Target, a DUF6854 domain-containing protein from Reyranella: MTVTVVTRWTTPDAAASTAIAKRSKALWMKNGALDVRLNQIFTGPDTGNWLFIVVFADMAAYAKSFSTVSGSPDLQALLAENAKVGAVMHERMLLVGADI

Starting binder, a nanobody: QVQLQESGGGLVQPGGSLRLSCAASGLVSSIDSMGWFRQAPGKEREFVAMILWRIGKADYADSVKGRFTISRDNGKNTVYLQMDSLKPEDTAVYYCAAIYDYFTPSGNLSFKSSWGQGTQVTVSS

Modelled complex:
């Protein structure tokens, strides 16, 4: 049962934010993520916003990763860079995979 | 922020039982999940169990499945770990952890984790 964290962002500087997201991907992949993706929303009410998506194999992987990374200096530096660019997180969702 | 206080550790014989408690205080309305980790001497901290706060869905490390049960009391902002059929290899300091959303002083959404101080569980004859 996968666990996925989705965060929705706006940014005034897509190039800078994309570069930060690439480094953030490396951090999460090093800390137990199965996959990390960056998508831009092209339809619907949040068109133009970005989704940063981190997939974990199960709740154990999610719990270990988030409990370790959330207090780390590496993550804090990336969040500070995002703030300096003007990127804003508007939503954070935890998704639990259904068995289909 | 969220503060966590564990209790319920102690010394038991193999096959015995203990119940750990972890009470959360502070910004408790933003907790998305709570759980337990443990650390034996000379080993890295390892996952034991976690519960998703709003829906009550739980998951466990393979080494404790069928012996340990995590539960919650939303009215007391408390998570419990019922530990049955304890083995010497369960000896460790047990830490409570919570993952939660918070707003920075600038008003931006972010996330954090908090840890308790730990409670010792010793399983020995």
């Amino acid at each position: 049962m996968t666990v996925t964290v989705v965060t929705r962002w706006t940014t005034p500087d897509a190039a800078a934010s994309t570069a930060i997201a690439k480094r953030s991907k490396a951090l999460w992949m090093k800390n137990g993520a199965l996959d990390v993706r960056l998508n831009q929303i092209f339809t619907g009410p949040d068109t133009g916003n970005w989704l940063f998506i981190v997939v974990f194999a199960d709740m154990a992987a999610y719990a270990k990763s988030f409990s370790t990374v959330s207090g780390s200096p590496d993550l804090q530096a990336l969040l500070a860079e995002n703030a300096k660019v003007g990127a804003v997180m508007h939503e954070r969702m935890l998704l639990v995979g259904a068995d289909i | 922020q969220v503060q966590l206080q564990e209790s319920g550790g102690g010394l038991v014989q193999p096959g015995g039982s203990l119940r750990l408690s972890c009470a959360a205080s502070g910004l408790v309305s933003s907790i998305d999940s709570m759980g337990w980790f443990r650390q034996a001497p000379g080993k890295e901290r390892e996952f034991v169990a976690m519960i998703l706060w709003r829906i009550g869905k739980a998951d466990y490390a393979d080494s404790v499945k069928g012996r340990f049960t995590i539960s919650r009391d939303n009215g007391k902002n408390t998570v419990y770990l019922q530990m049955d059929s304890l083995k010497p290899e369960d000896t460790a300091v047990y830490y409570c952890a919570a993952i939660y959303d918070y707003f920075t002083p600038s008003g931006n959404l972010s996330f954090k984790s908090s840890w308790g101080q730990g409670t010792q569980v010793t399983v020995s004859s």

The site spans a helical face of the target, including M59, Y62, A63, F66, S67 and the adjoining S70, and strands carrying M89 to R92, L94 and V96. At the outset, the nanobody's CDR2 lies over M59, framework residues rest against the helix, and CDR3 reaches across helix and strand. Numbering is sequential along each chain rather than by an antibody scheme, and all mutations are in the binder. Every structure and outcome here is computed, with no measurement behind it.

Modeling suggests that with K57G+A58T+K112Y the binder retains its affinity. In CDR2, G57 gives up the lysine's contact with target M1 and V96, and position 58 hardly participates. In CDR3, Y112 reaches target G71 and Q76, while binder S113 loses its hydrogen bonds to S70. Gains and losses may cancel, and the starting design stays.

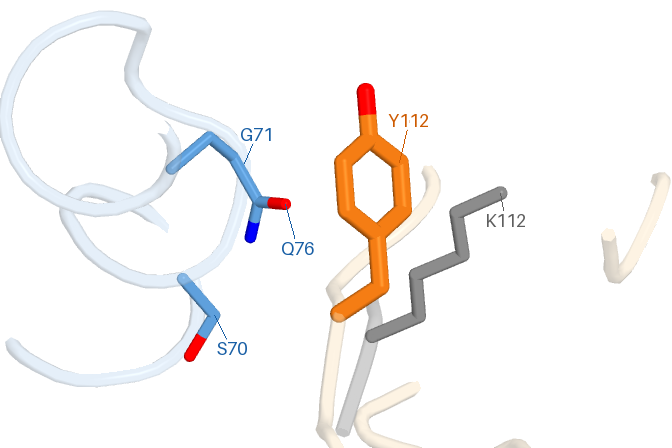
K112Y beside target S70, G71 and Q76, with the old side chain gray, the new one orange and target residues blue. Here and below, any dashes link polar atoms that lie close in one sampled model; the discussion ignores those that don't recur across predictions.

Consider S33D+L52Q, which is predicted to worsen binding sharply. The variant cannot be placed reliably on the target. L52 in CDR2 normally lies against target M59 and L94, a greasy patch that probably suits glutamine poorly, though the new charge at CDR1 position 33, near target Y62, could also be responsible.

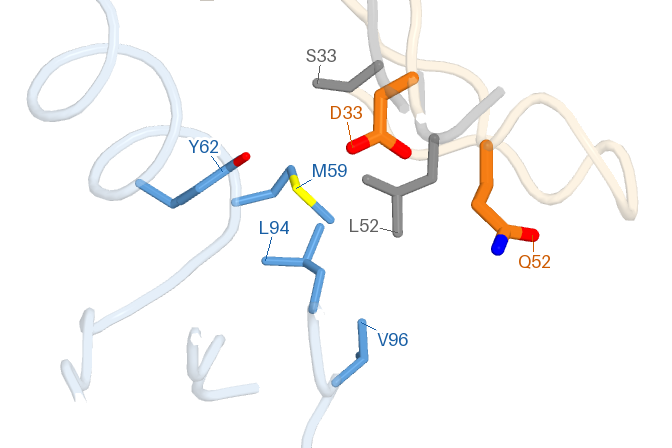
L52Q and S33D with target M59, Y62, L94 and V96.

Introduce S33P+L52P+L109D and the prediction is a steep decline in binding, with no dependable arrangement of the complex. The prolines may distort CDR1 and CDR2. Aspartate also replaces a CDR3 leucine that lies along target M89 and E91, plausibly bringing like charges together.

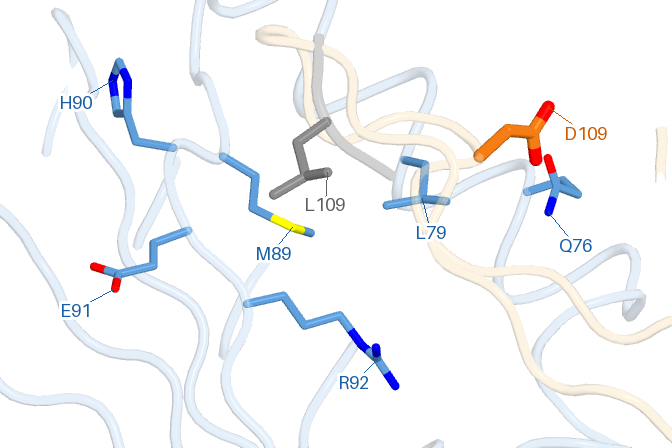
L109D, laid onto the earlier design's pose, near target M89, H90, E91 and R92.

Predicted binding with D32N+L52P+S113D worsens greatly, and the binder's position is again uncertain. Besides removing L52, this design neutralizes D32, which forms a salt bridge with target R92, and puts a charge where S113 hydrogen-bonds to target S70 and the S67 backbone. Their effects cannot be separated.

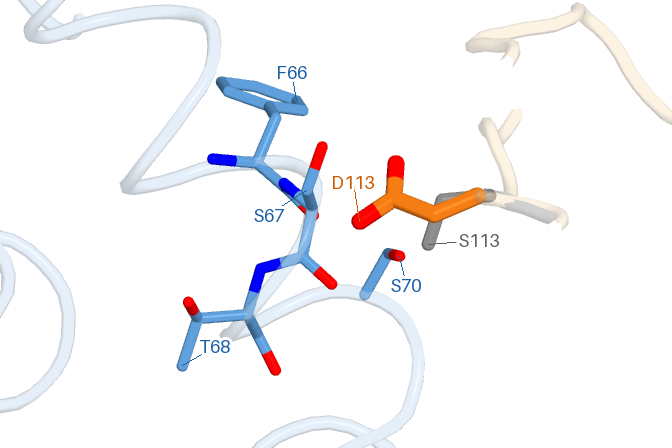
S113D, laid onto the earlier design's pose, near target F66, S67 and S70.

Due to S33Y+M50Y+F111S, the modeled interaction is badly undermined. Binder F111 fills a largely hydrophobic pocket between target W28, F66, S70, L75, M89 and R92. Serine hydrogen-bonds to R92 and still touches F66, but leaves the rest vacant. Y33 takes up the contact with target A63 that position 50 loses, and L52 slips off target L94. The emptied pocket is a likely cause, although the tyrosines may contribute.

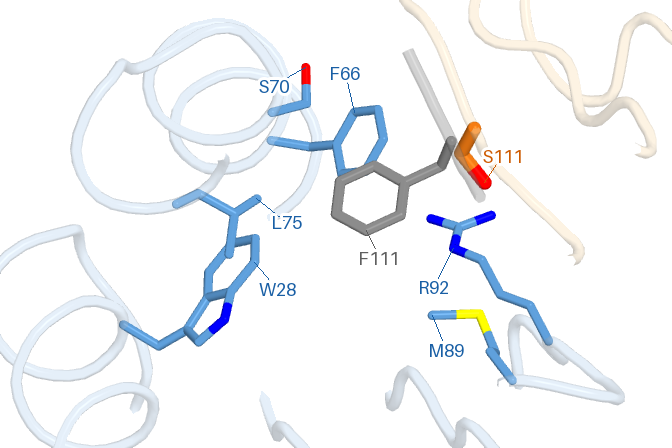
F111S among target W28, F66, S70, L75, M89 and R92.

Modeling indicates that the binder keeps about the same affinity with P105D+S113T. Position 105 has no lasting contact either way. T113 preserves a hydrogen bond to target S70 and leans against S67 instead of bonding to its backbone. The starting design remains the best design so far.

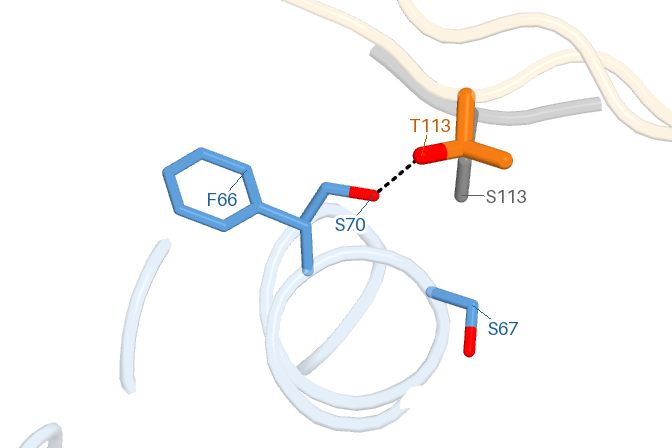
S113T beside target F66, S67 and S70.

Consider D101S+S110N+F111W, which is expected to leave binding about where it is. Tryptophan reaches the same pocket residues as phenylalanine, apart from target M89, suggesting room for a larger ring. S101 forfeits a salt bridge to target R92, and N110 loses a faint contact with target L79. That bridge is either dispensable here or compensated for. These mutations are not kept.

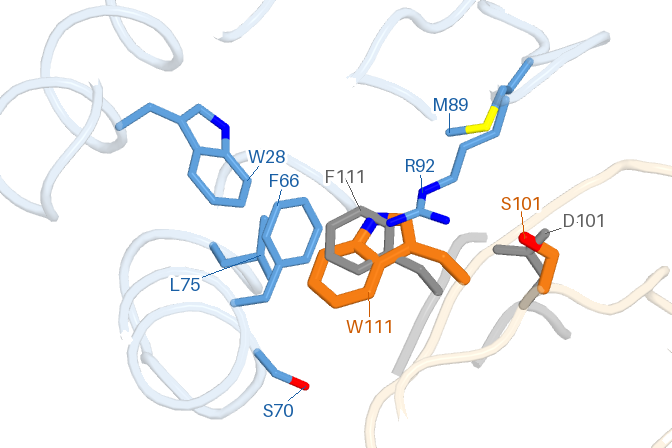
F111W and D101S with target W28, F66, L75, M89 and R92.

Introduce D101Y+L109K and what you get is a large predicted decline, with no trustworthy model of the complex. Since a design lacking the D101 salt bridge has already held up, losing it seems an incomplete explanation. Tyrosine may crowd target R92, or lysine may be a poor substitute for leucine against target M89, despite the acidic E91 nearby.

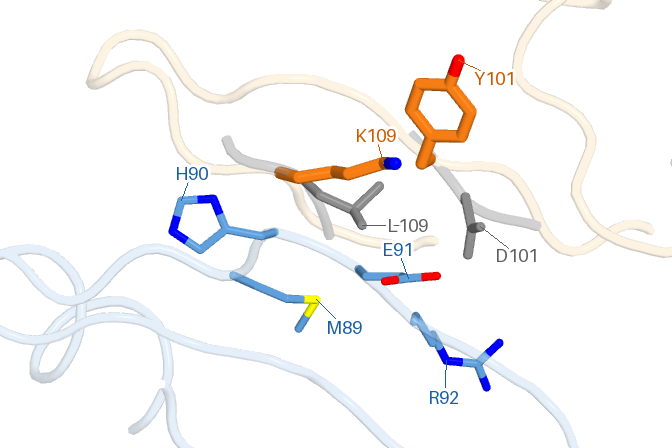
L109K and D101Y along target M89, H90, E91 and R92.

Computed binding with K57R+I99F+F103R improves. In CDR3, I99 touches target Y62 and F66, whereas the broader F99 ring also covers A63 and S67. R103 turns an idle position into a hydrogen bond with the target H90 backbone, and binder N108 gains one to the M89 backbone. R57 keeps contact with target V96, while D32 loses its bond to Y62. Fuller helix coverage and anchoring to the strand could both help. All three mutations carry forward in the new best design so far.

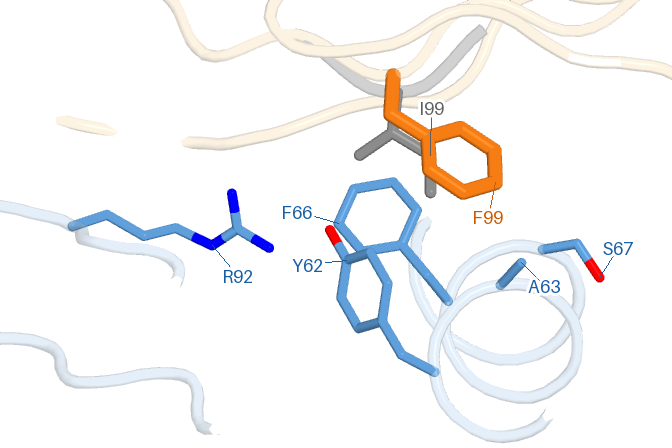
I99F against target Y62, A63, F66 and S67.

Due to L52N+F99I+R103Y, the predicted interaction is severely weakened. N52 lets go of target M59, I99 retreats to Y62 and F66, and Y103 makes no bond to H90. The D101 salt bridge to R92 also disappears. A new one between binder E44 and target K64 apparently cannot make up for these losses.

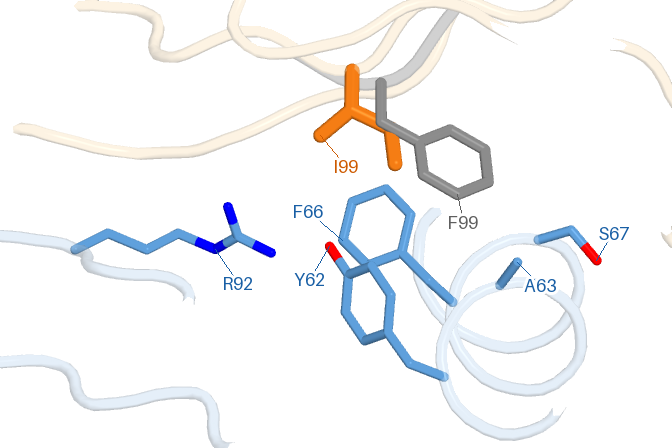
F99I beside target Y62, A63, F66 and S67.

Modeling suggests that with S29F+D32V the binder gains affinity. Both sit in CDR1. In the best design so far, D32 only grazes target R92, so valine sacrifices little and adds a nonpolar contact with L94. Binder M50 also reaches target Y62, although the R103 and N108 hydrogen bonds lapse. F29 makes no lasting contact, which makes V32 the more obvious explanation without proving it. Both mutations are kept.

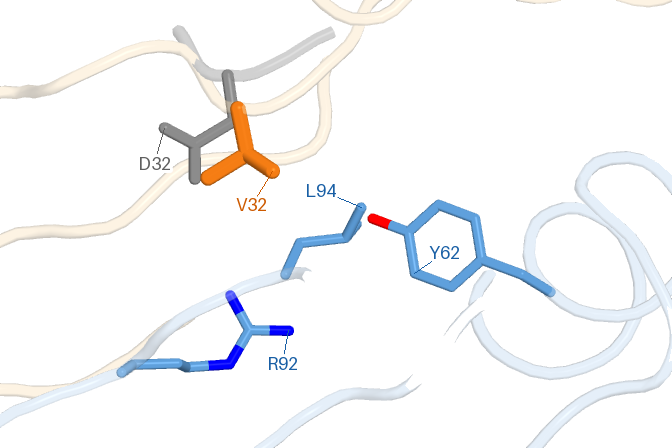
D32V near target Y62, R92 and L94.

Consider M50Y+R57V+F111M, which is predicted to worsen binding drastically and leaves the complex poorly defined. A rigid tyrosine may not fit where M50 nestles against target M59, Y62 and A63. Valine shortens the reach of position 57 toward M59 and V96, and methionine removes the ring from the F66 pocket. Any of these could matter.

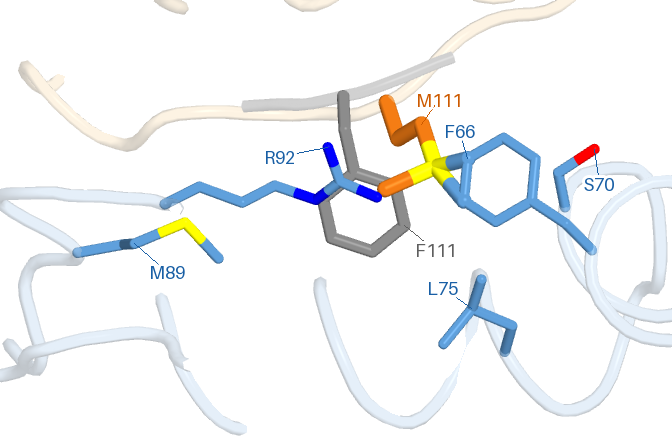
F111M among target F66, S70, L75, M89 and R92.

Introduce V28T+S113T and the model gives a decline in binding. Binder position 28 has no stable contact before or after. T113 keeps a hydrogen bond to target S70 but loses the serine's contact with F66, while F111 regains S70. These small shifts do not clearly explain the result.

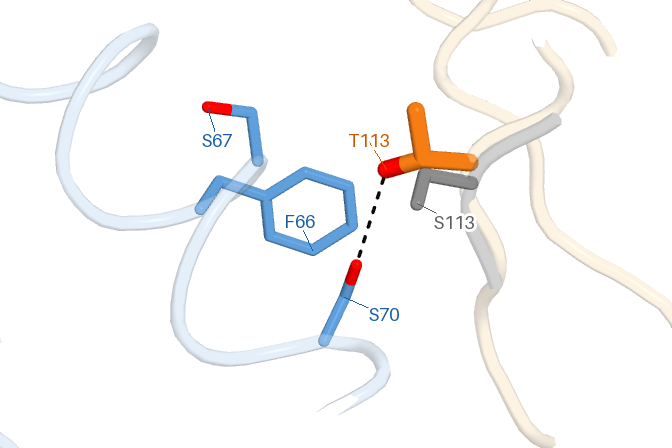
S113T near target F66, S67 and S70.

Predicted binding with S33A+S110L+S113T improves. S110 only brushes target M89, whereas leucine settles against L79, extending the hydrophobic contact beside the F111 pocket. The R103 and N108 bonds to the strand return, though F99 loses target Y62. A33 makes no lasting contact, and T113 touches target S67 and bonds to S70 through its backbone. S113T has now accompanied neutral, worse and better outcomes, so L110 is a more plausible contributor, though it is not isolated. This becomes the best design so far.

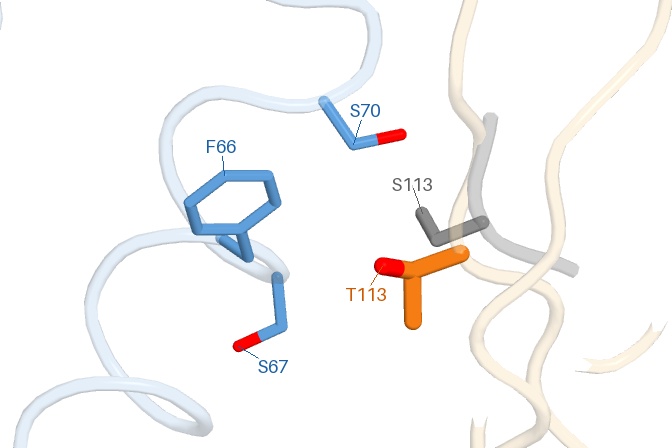
S113T with target F66, S67 and S70.

Due to D59E+F111L+T113H, the computed interaction is strongly undermined. Binder E59 still touches target M59, and H113 still hydrogen-bonds to S70. L111, however, reaches only F66 and R92, abandoning W28, S70 and L75, and contacts made by binder M50, L52 and F99 also fall away. Hydrophobicity alone seems insufficient for this pocket, although the bulkier H113 may share responsibility.

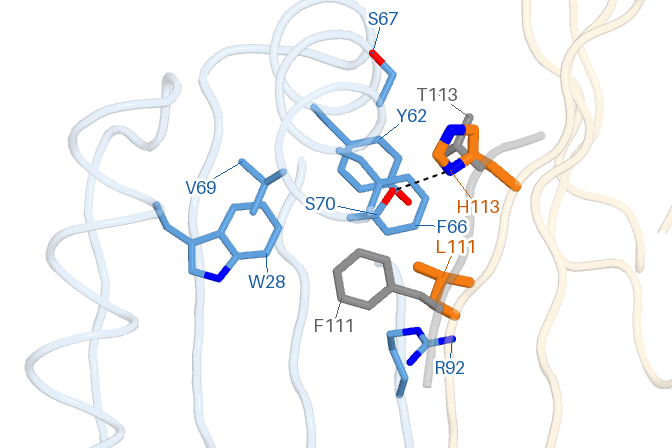
F111L and T113H with target W28, F66, S67, S70 and R92.

Modeling suggests that with L110Y+K112A the binder loses affinity. Tyrosine only skims target L79, where leucine fits closely, and neighboring L109 loses its contact with H90 and its backbone hydrogen bond to R92. Position 112 is marginal with either side chain. The larger ring may unsettle this stretch of CDR3, and neither mutation is kept.

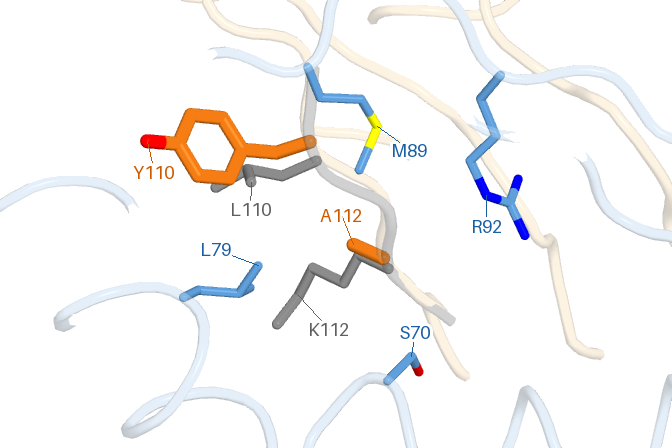
L110Y and K112A near target S70, L79, M89 and R92.

The best design overall carries S29F+D32V+S33A+K57R+I99F+F103R+S110L+S113T. It is predicted to bind far better than the start, with a confidently modeled interface.

Its sequence: QVQLQESGGGLVQPGGSLRLSCAASGLVFSIVAMGWFRQAPGKEREFVAMILWRIGRADYADSVKGRFTISRDNGKNTVYLQMDSLKPEDTAVYYCAAFYDYRTPSGNLLFKTSWGQGTQVTVSS

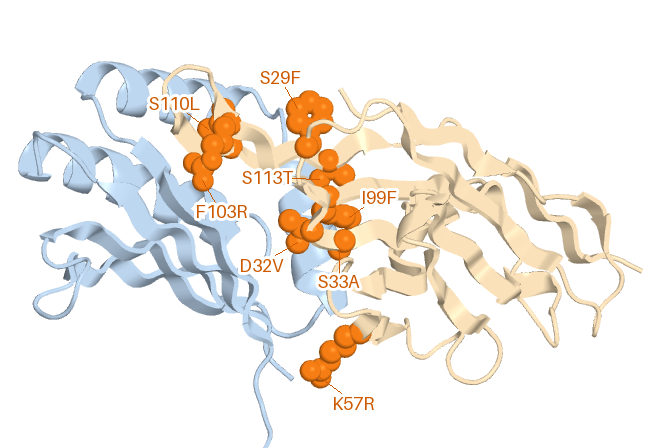
The final complex, with the target pale blue, the binder pale orange and side chains that differ from the start as orange spheres.

For this target, the predictions favor hydrophobic coverage of the helical face, with hydrogen bonds along the strand. Binder position 111 needs a large aromatic for the pocket around target W28, F66 and L75. Phenylalanine serves and tryptophan appears tolerated, while designs with serine, methionine or leucine fare much worse. The favored partners elsewhere are F99 over the helix, M50 and L52 around target M59, L109 along M89 to E91, L110 against L79, and a small nonpolar residue at 32 near L94. Binder R103, N108 and the L109 backbone hydrogen-bond to the target strand, D101 pairs with R92, and serine or threonine at 113 meets S70.

The predictions argue against polar residues or proline at 52, either charge at 109, and tyrosine at 50, 101 or 110. Every mutation was modeled alongside others, so these position-by-position preferences remain inferences.